Target, a bacterial helix-turn-helix domain-containing protein: MATKHLNQIDLAARWNISHRTLERWRWTGEGPRFVKLGGRVVYRLEDVEEYEREQIRASTADIPTKPAA

Starting minibinder, 93 residues: SLLRRVDEVAREQRNEFFANVDLDQPDYAYRADALIAIARTVLTGVYGERRALEYALDLTEQVEDEAAARGIDPYSEEIFDLAARILKEFLAQ

Co-folded model of the target and the binder:
Amino acid sequence: MATKHLNQIDLAARWNISHRTLERWRWTGEGPRFVKLGGRVVYRLEDVEEYEREQIRASTADIPTKPAA
Amino acid sequence: SLLRRVDEVAREQRNEFFANVDLDQPDYAYRADALIAIARTVLTGVYGERRALEYALDLTEQVEDEAAARGIDPYSEEIFDLAARILKEFLAQ
Repeated sequence: MATKHLNQIDLAARWNISHRTLERWRWTGEGPRFVKLGGRVVYRLEDVEEYEREQIRASTADIPTKPAA
Repeated sequence: SLLRRVDEVAREQRNEFFANVDLDQPDYAYRADALIAIARTVLTGVYGERRALEYALDLTEQVEDEAAARGIDPYSEEIFDLAARILKEFLAQ
């Protein structure tokens, strides 16, 4: 019972964004990593959290400098 | 023809989807991606990759809205027929 995956609905709710944004991101190569497995699209929680940390360090992608970890 | 290509791609995506989906736990995003792939594949040959993707996302939203409005089971073969029809209508404009 490891439960460390989010489906698209869970992730859209977590970020308060449209599921269509996630759909676009999967096809453009943006957003967190995802896995297509067994007829499902899932996001591993660790990859979602990694993406969140990257977005915080990028500070809106409008600043060329990133915080050193 | 382009219209025959729509039917061919829709059949391919439908077959792949049903070969993989767990109908006891069907996945919305996996189905959405299968539908997006139909329009994107056909439209890329007409509009190029970026524009084809934009249209495919819009057309798939239309498919999902019409399916809900008509009571079509979104995890049945019928939604793939609807997707093909909507794409053909778009191409006829």

The site centred on target Trp27, against which the binder's second and third helices packed. Around it lay the target's basic Arg20, Arg24, Arg26 and Lys36, while the stretch from Gly38 to Val41 met the binder near the loop before helix 2. All structures and effects here were computed, not measured, with each effect resting on a prediction model's interface score.

## Step 1

Asn20Phe/Asp33Glu/Glu61Arg was predicted to be very damaging, and no reliable pose emerged. In the parent sequence, Asp33 on helix 2 formed salt bridges with target Arg26 and Lys36, which a longer acid may fit poorly. Arg61 would also bring positive charge beside target Arg20.

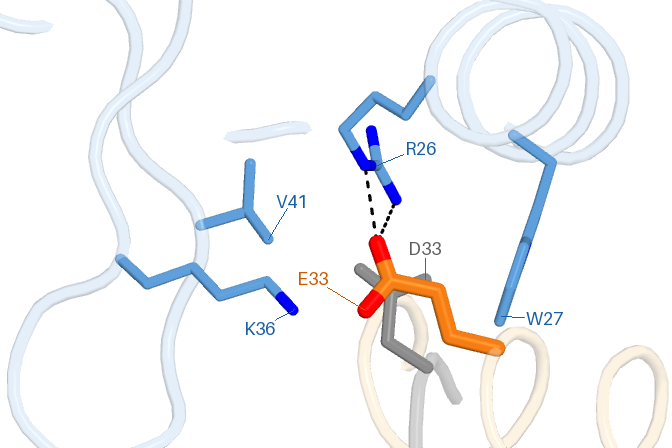
Asp33Glu, old side chain gray and new orange, with target Arg26, Trp27 and Lys36 in blue. These views use one predicted model apiece and draw its polar contacts as dashes; the text counts only contacts that most of the models share.

## Step 2

Predicted affinity fell sharply with Asp27Thr/Asp33Tyr, leaving the binder's placement uncertain. Loop residue Asp27 had hydrogen-bonded to the backbone of target Val41. Threonine may not reproduce that bond, and tyrosine lacks the charge for Asp33's salt bridges.

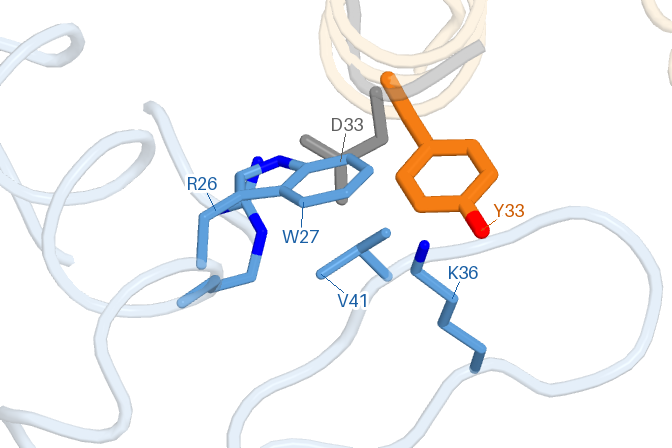
Asp33Tyr overlaid on the parent pose, near target Arg26, Trp27 and Lys36.

## Step 3

Ala29Phe/Leu57His was far inferior by the score and gave no dependable complex. Binder Ala29 had fitted against target Gln8 and Val41, where a ring probably lacks room. On helix 3, histidine may also pack less well than leucine along target Arg24.

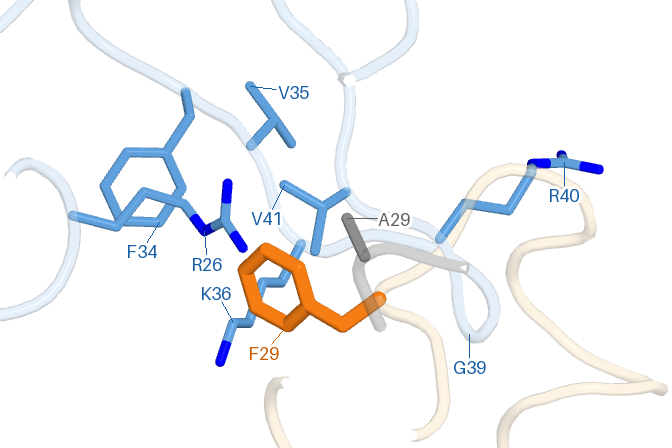
Ala29Phe on the parent pose, among target Arg26, Lys36 and Val41.

## Step 4

Val21Asp/Arg40Leu raised predicted affinity and became the parent sequence. Leu40 kept arginine's packing on target Trp27, while Asp21 gave up a faint contact with target Gly39. Binder Asp24 gained a salt bridge to target Arg40, though hydrogen bonds to target His19 and Trp27 disappeared. Both swaps made the binder more negative, which may suit this basic site.

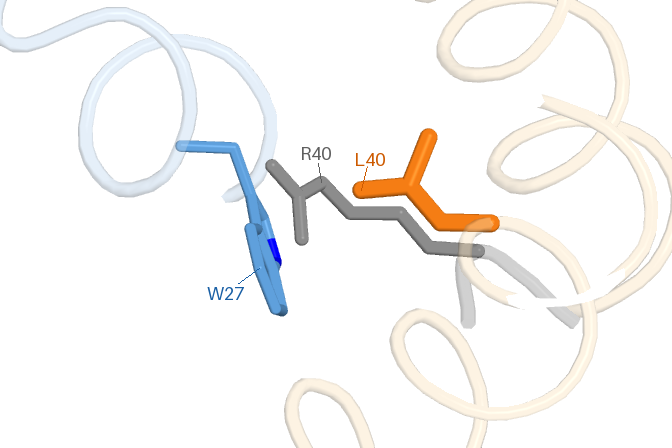
Arg40Leu beside target Trp27.

## Step 5

With Gln25Arg/Tyr28Glu, predicted affinity was much lower and the pose unresolved. Binder Gln25 had grazed target Gly39 and Arg40, so an arginine there might be repelled. The other swap removed a ring that had rested on target His19.

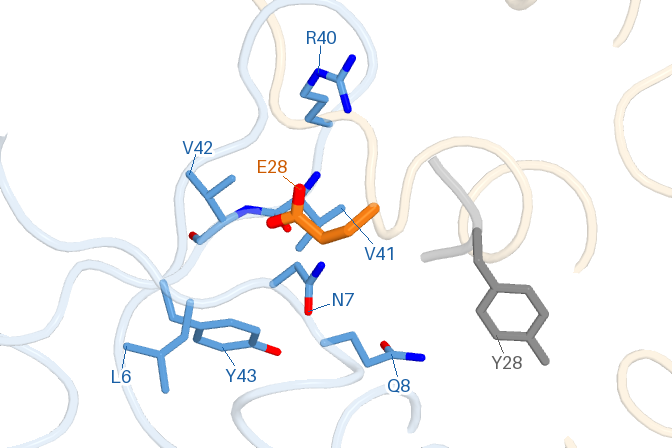
Tyr28Glu superimposed on the parent pose, near target Gln8, Arg40 and Val41.

## Step 6

Asp24Gln/Asp33Ser was predicted to be severely damaging, with no convincing pose. Both swaps neutralised salt-bridging acids: Asp24 had paired with target Arg40, and Asp33 with target Arg26 and Lys36. Lost charge pairing was the likely cause.

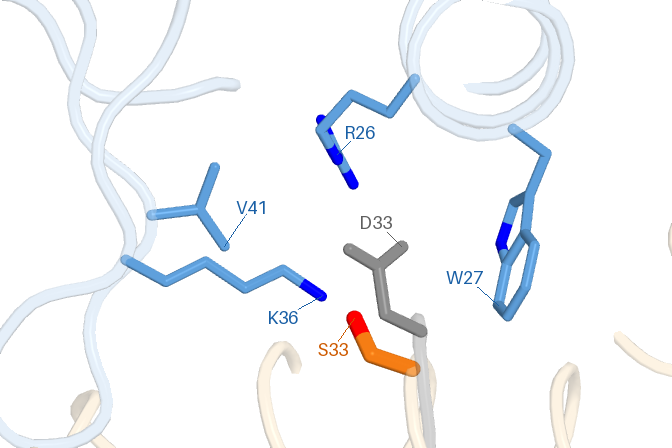
Asp33Ser on the parent pose, facing target Arg26, Trp27 and Lys36.

## Step 7

Leu53Phe/Glu61Asp sent predicted affinity steeply down, and the binder could not be placed reliably. On helix 3, Leu53 had packed against target Trp27, and Glu61 had paired with target Arg20. Phenylalanine might crowd the tryptophan, or the shorter acid might reach less well.

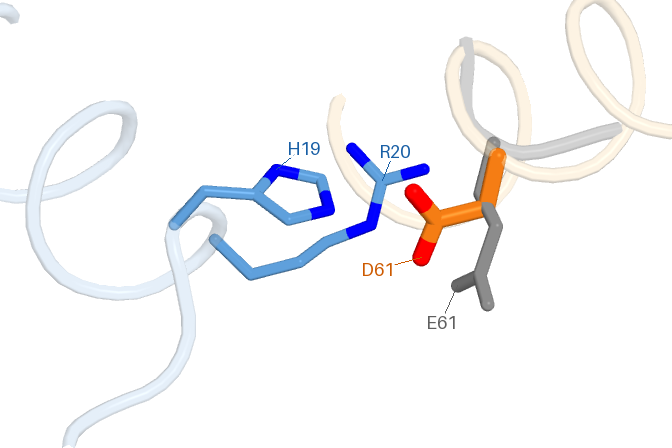
Glu61Asp overlaid on the parent pose, by target His19 and Arg20.

## Step 8

By the score, Ile36Pro/Leu57Met was greatly inferior, and its pose was uncertain. Ile36 had lain against target Glu23 and Trp27, and Leu57 against target Glu23 and Arg24. Proline lacks a backbone amide hydrogen and probably disturbed helix 2, though methionine may have contributed.

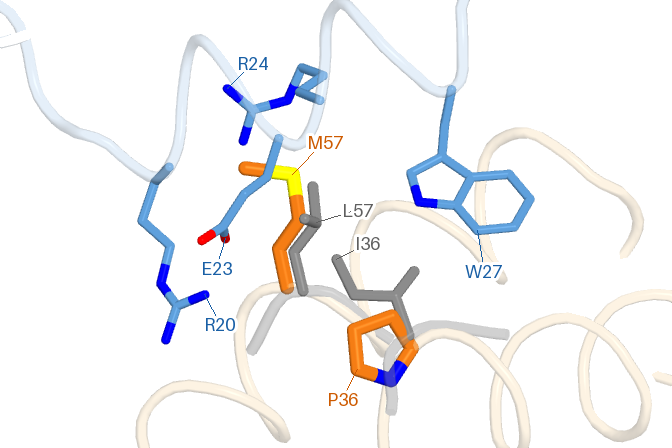
Ile36Pro/Leu57Met on the parent pose, with target Arg20, Glu23, Arg24 and Trp27.

## Step 9

Tyr28Glu/Leu40Lys was predicted to be advantageous and was carried forward. Position 28 traded packing on target His19 for light contact with Gln8 and Ile9. Lys40 still lay against target Trp27, as its long aliphatic stem allows, and binder Ala32 settled onto target Glu23. These small shifts did not clearly explain the gain, but Glu28's acceptance cast suspicion on Gln25Arg in step 5.

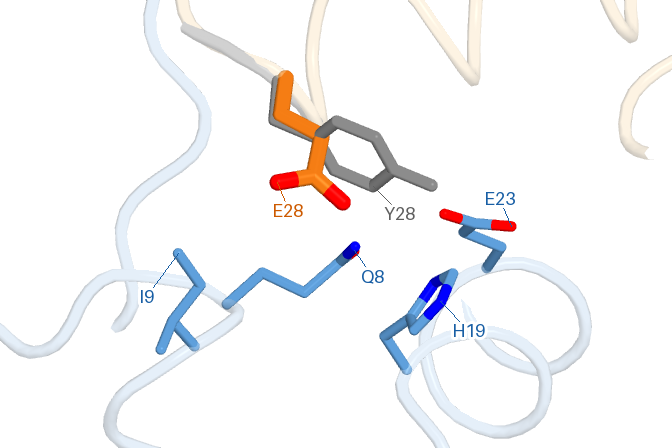
Tyr28Glu with target Gln8, Ile9, His19 and Glu23.

## Step 10

Predicted affinity dropped heavily for Pro26Lys/Asp27Ser/Lys40Leu, which had no trustworthy pose. Binder Pro26 and Asp27 had held the loop against target Gly39 to Val41. Since Leu40 had been accommodated earlier, a looser, more positive loop seemed the likelier cause.

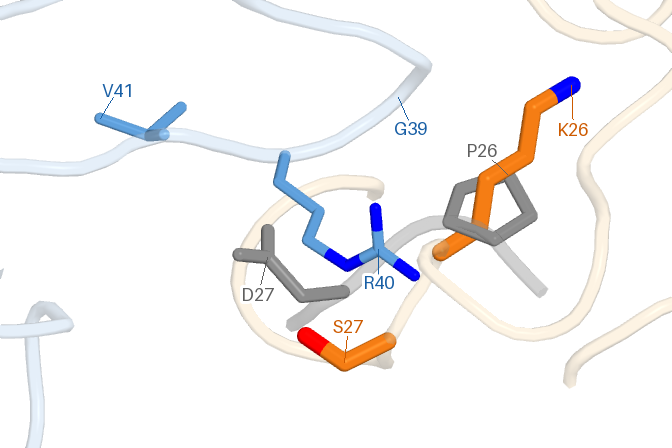
Pro26Lys/Asp27Ser laid over the parent pose, along target Gly39, Arg40 and Val41.

## Step 11

Asn20Thr/Asp21Val/Leu53Val was superior by the score and became the parent sequence. Thr20 on helix 1 packed against target Gly38 and Gly39, which asparagine had only brushed. The restored Val21 grazed Gly39, and the smaller Val53 kept contact with target Trp27. Hydrogen bonds formed from binder Gln25 to target Arg40 and from Asp33 to Trp27, while some loop contacts with Gly39 went. No single swap could be credited.

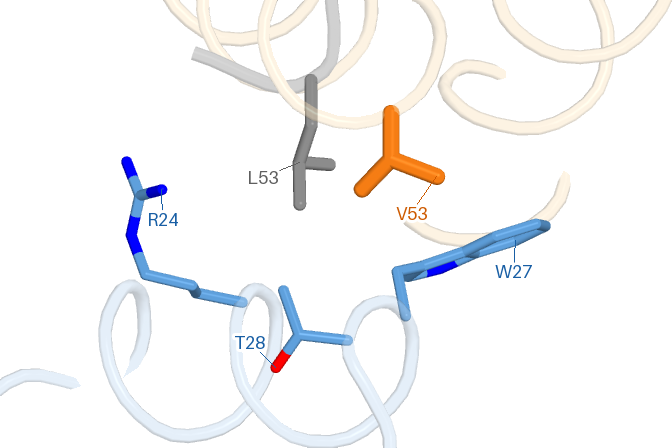
Leu53Val near target Arg24, Trp27 and Thr28.

## Step 12

Gln25Glu/Glu61Asp was predicted to be tolerated, scoring about level, and the parent sequence stayed. Glu25 exchanged hydrogen bonds to target Arg40 for a salt bridge. Asp61 still paired with target Arg20 but sat near the like-charged Glu23. Its tolerance here pointed to Leu53Phe as the trouble in step 7.

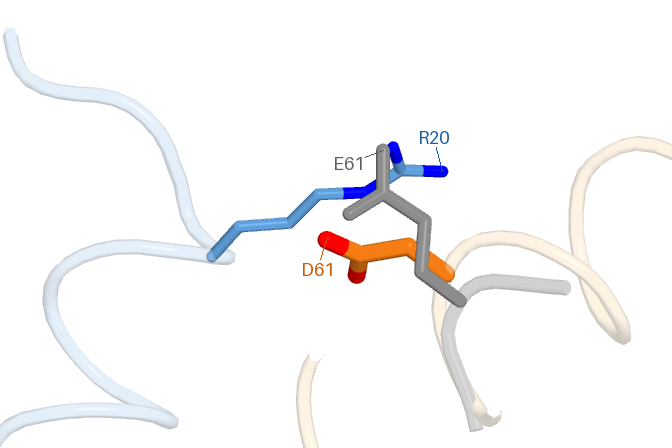
Glu61Asp beside target Arg20.

## Step 13

Val21Tyr/Asp33Trp had far lower predicted affinity. Tyr21, like valine, only skimmed target Gly39. Trp33 packed across target Arg26, Trp27, Phe34 and Lys36 but forfeited aspartate's salt bridges and hydrogen bond, suggesting that bulk cannot replace them. Binder Thr20 also lost its packing.

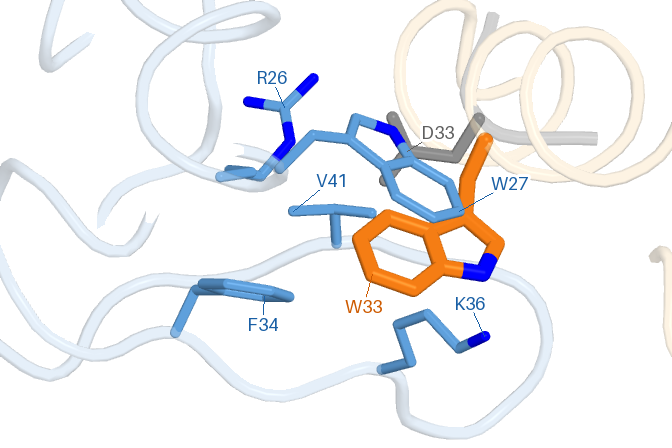
Asp33Trp among target Arg26, Trp27, Phe34 and Lys36.

## Step 14

Predicted affinity fell with Ala32Leu/Asp65Leu. Although larger than alanine, Leu32 made less contact with target Glu23. Leu65 found no lasting partner, and the salt bridges from binder Asp65 and Glu64 to target Arg20 vanished, plausibly explaining the decline.

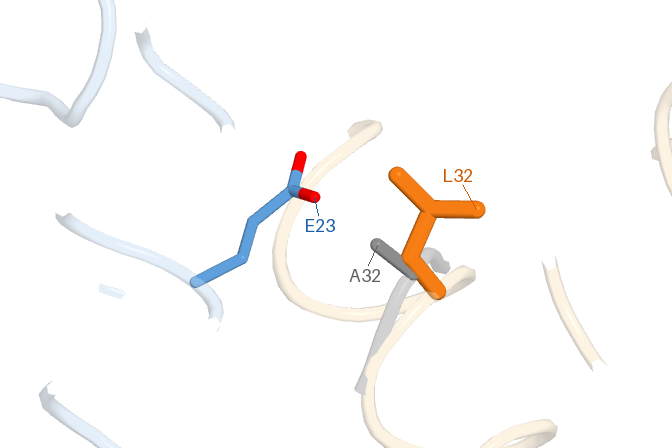
Ala32Leu next to target Glu23.

## Step 15

Ala32Thr/Ile36Pro was predicted to be highly damaging. Thr32 scarcely reached target Glu23, though Pro36 still met Trp27. Binder Thr20 lost its packing, and Glu54 its salt bridge to target Arg24. Such distant losses would fit a helix distorted by proline.

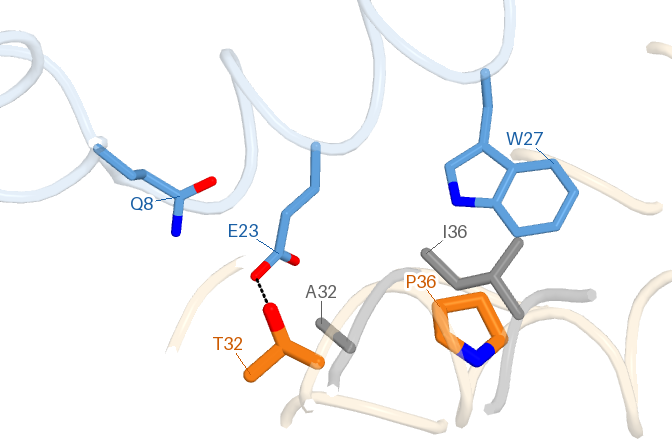
Ala32Thr/Ile36Pro with target Gln8, Glu23 and Trp27.

## Step 16

Asp27Asn/Asp33Arg/Asp65Ala came out far inferior by the score, without a credible pose. It removed acids facing target Arg40, Arg26, Lys36 and Arg20. Arginine at binder position 33 probably turned attraction into repulsion as well.

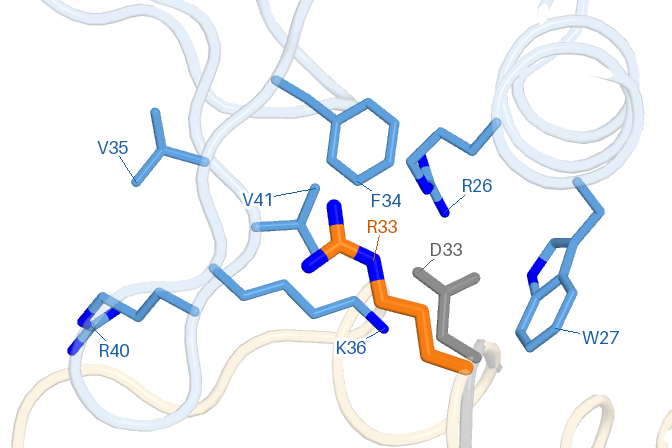
Asp33Arg on the parent pose, near target Arg26, Trp27 and Lys36.

## Step 17

Thr20Asn/Gln25Glu left predicted affinity essentially unchanged and was not kept. Asn20 loosened the contact with target Gly38 and Gly39, while Glu25 again replaced hydrogen bonds to target Arg40 with a salt bridge. Either both effects were small or they offset each other.

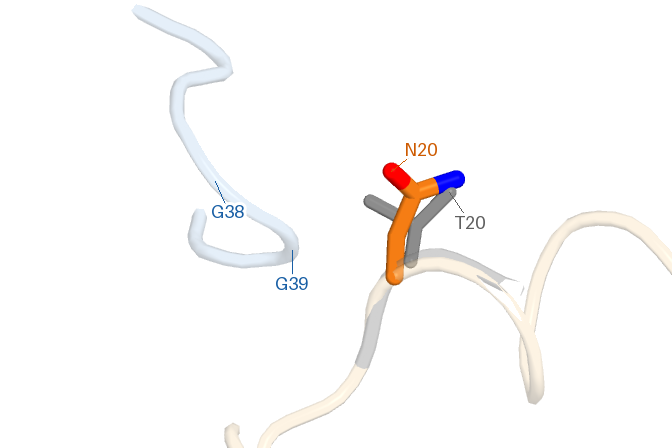
Thr20Asn beside target Gly38 and Gly39.

## The final design and what the target wants

The best design came from step 11 and was far superior to the start by the score. Its net changes were Asn20Thr/Tyr28Glu/Arg40Lys/Leu53Val.

Final sequence: SLLRRVDEVAREQRNEFFATVDLDQPDEAYRADALIAIAKTVLTGVYGERRAVEYALDLTEQVEDEAAARGIDPYSEEIFDLAARILKEFLAQ

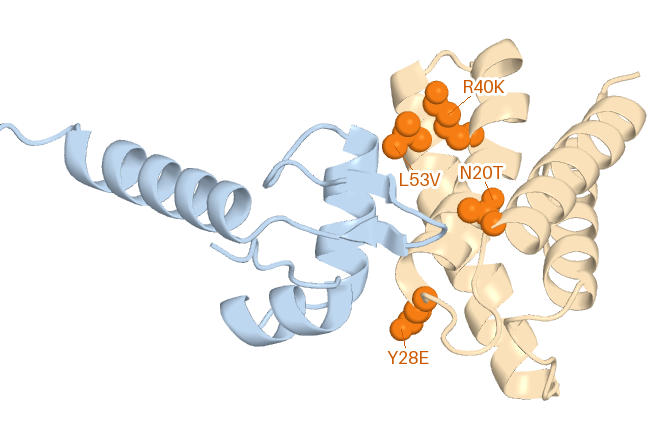
The final complex, target pale blue and binder pale orange, with side chains that differ from the start as orange spheres.

The predictions favored acidic binder residues around a patch covering target Trp27. Asp33 appeared central, pairing with target Arg26 and Lys36; every variant replacing it fared much worse, although each carried other swaps. On helix 3, Glu54 paired with target Arg24, and Glu61, Glu64 and Asp65 with target Arg20. Binder Ile36, Ala37, Lys40 and Val53 supplied aliphatic surface for Trp27.

Along target Gly39 to Val41, the predictions favored keeping binder Asp27, with glutamine or glutamate at 25; Tyr30 also packed there but was never varied. Small side chains seemed preferable at binder positions 29 and 32. The computed results argued against proline at 36, large rings at 29, 33 or 53, and positive charge facing the target's arginines.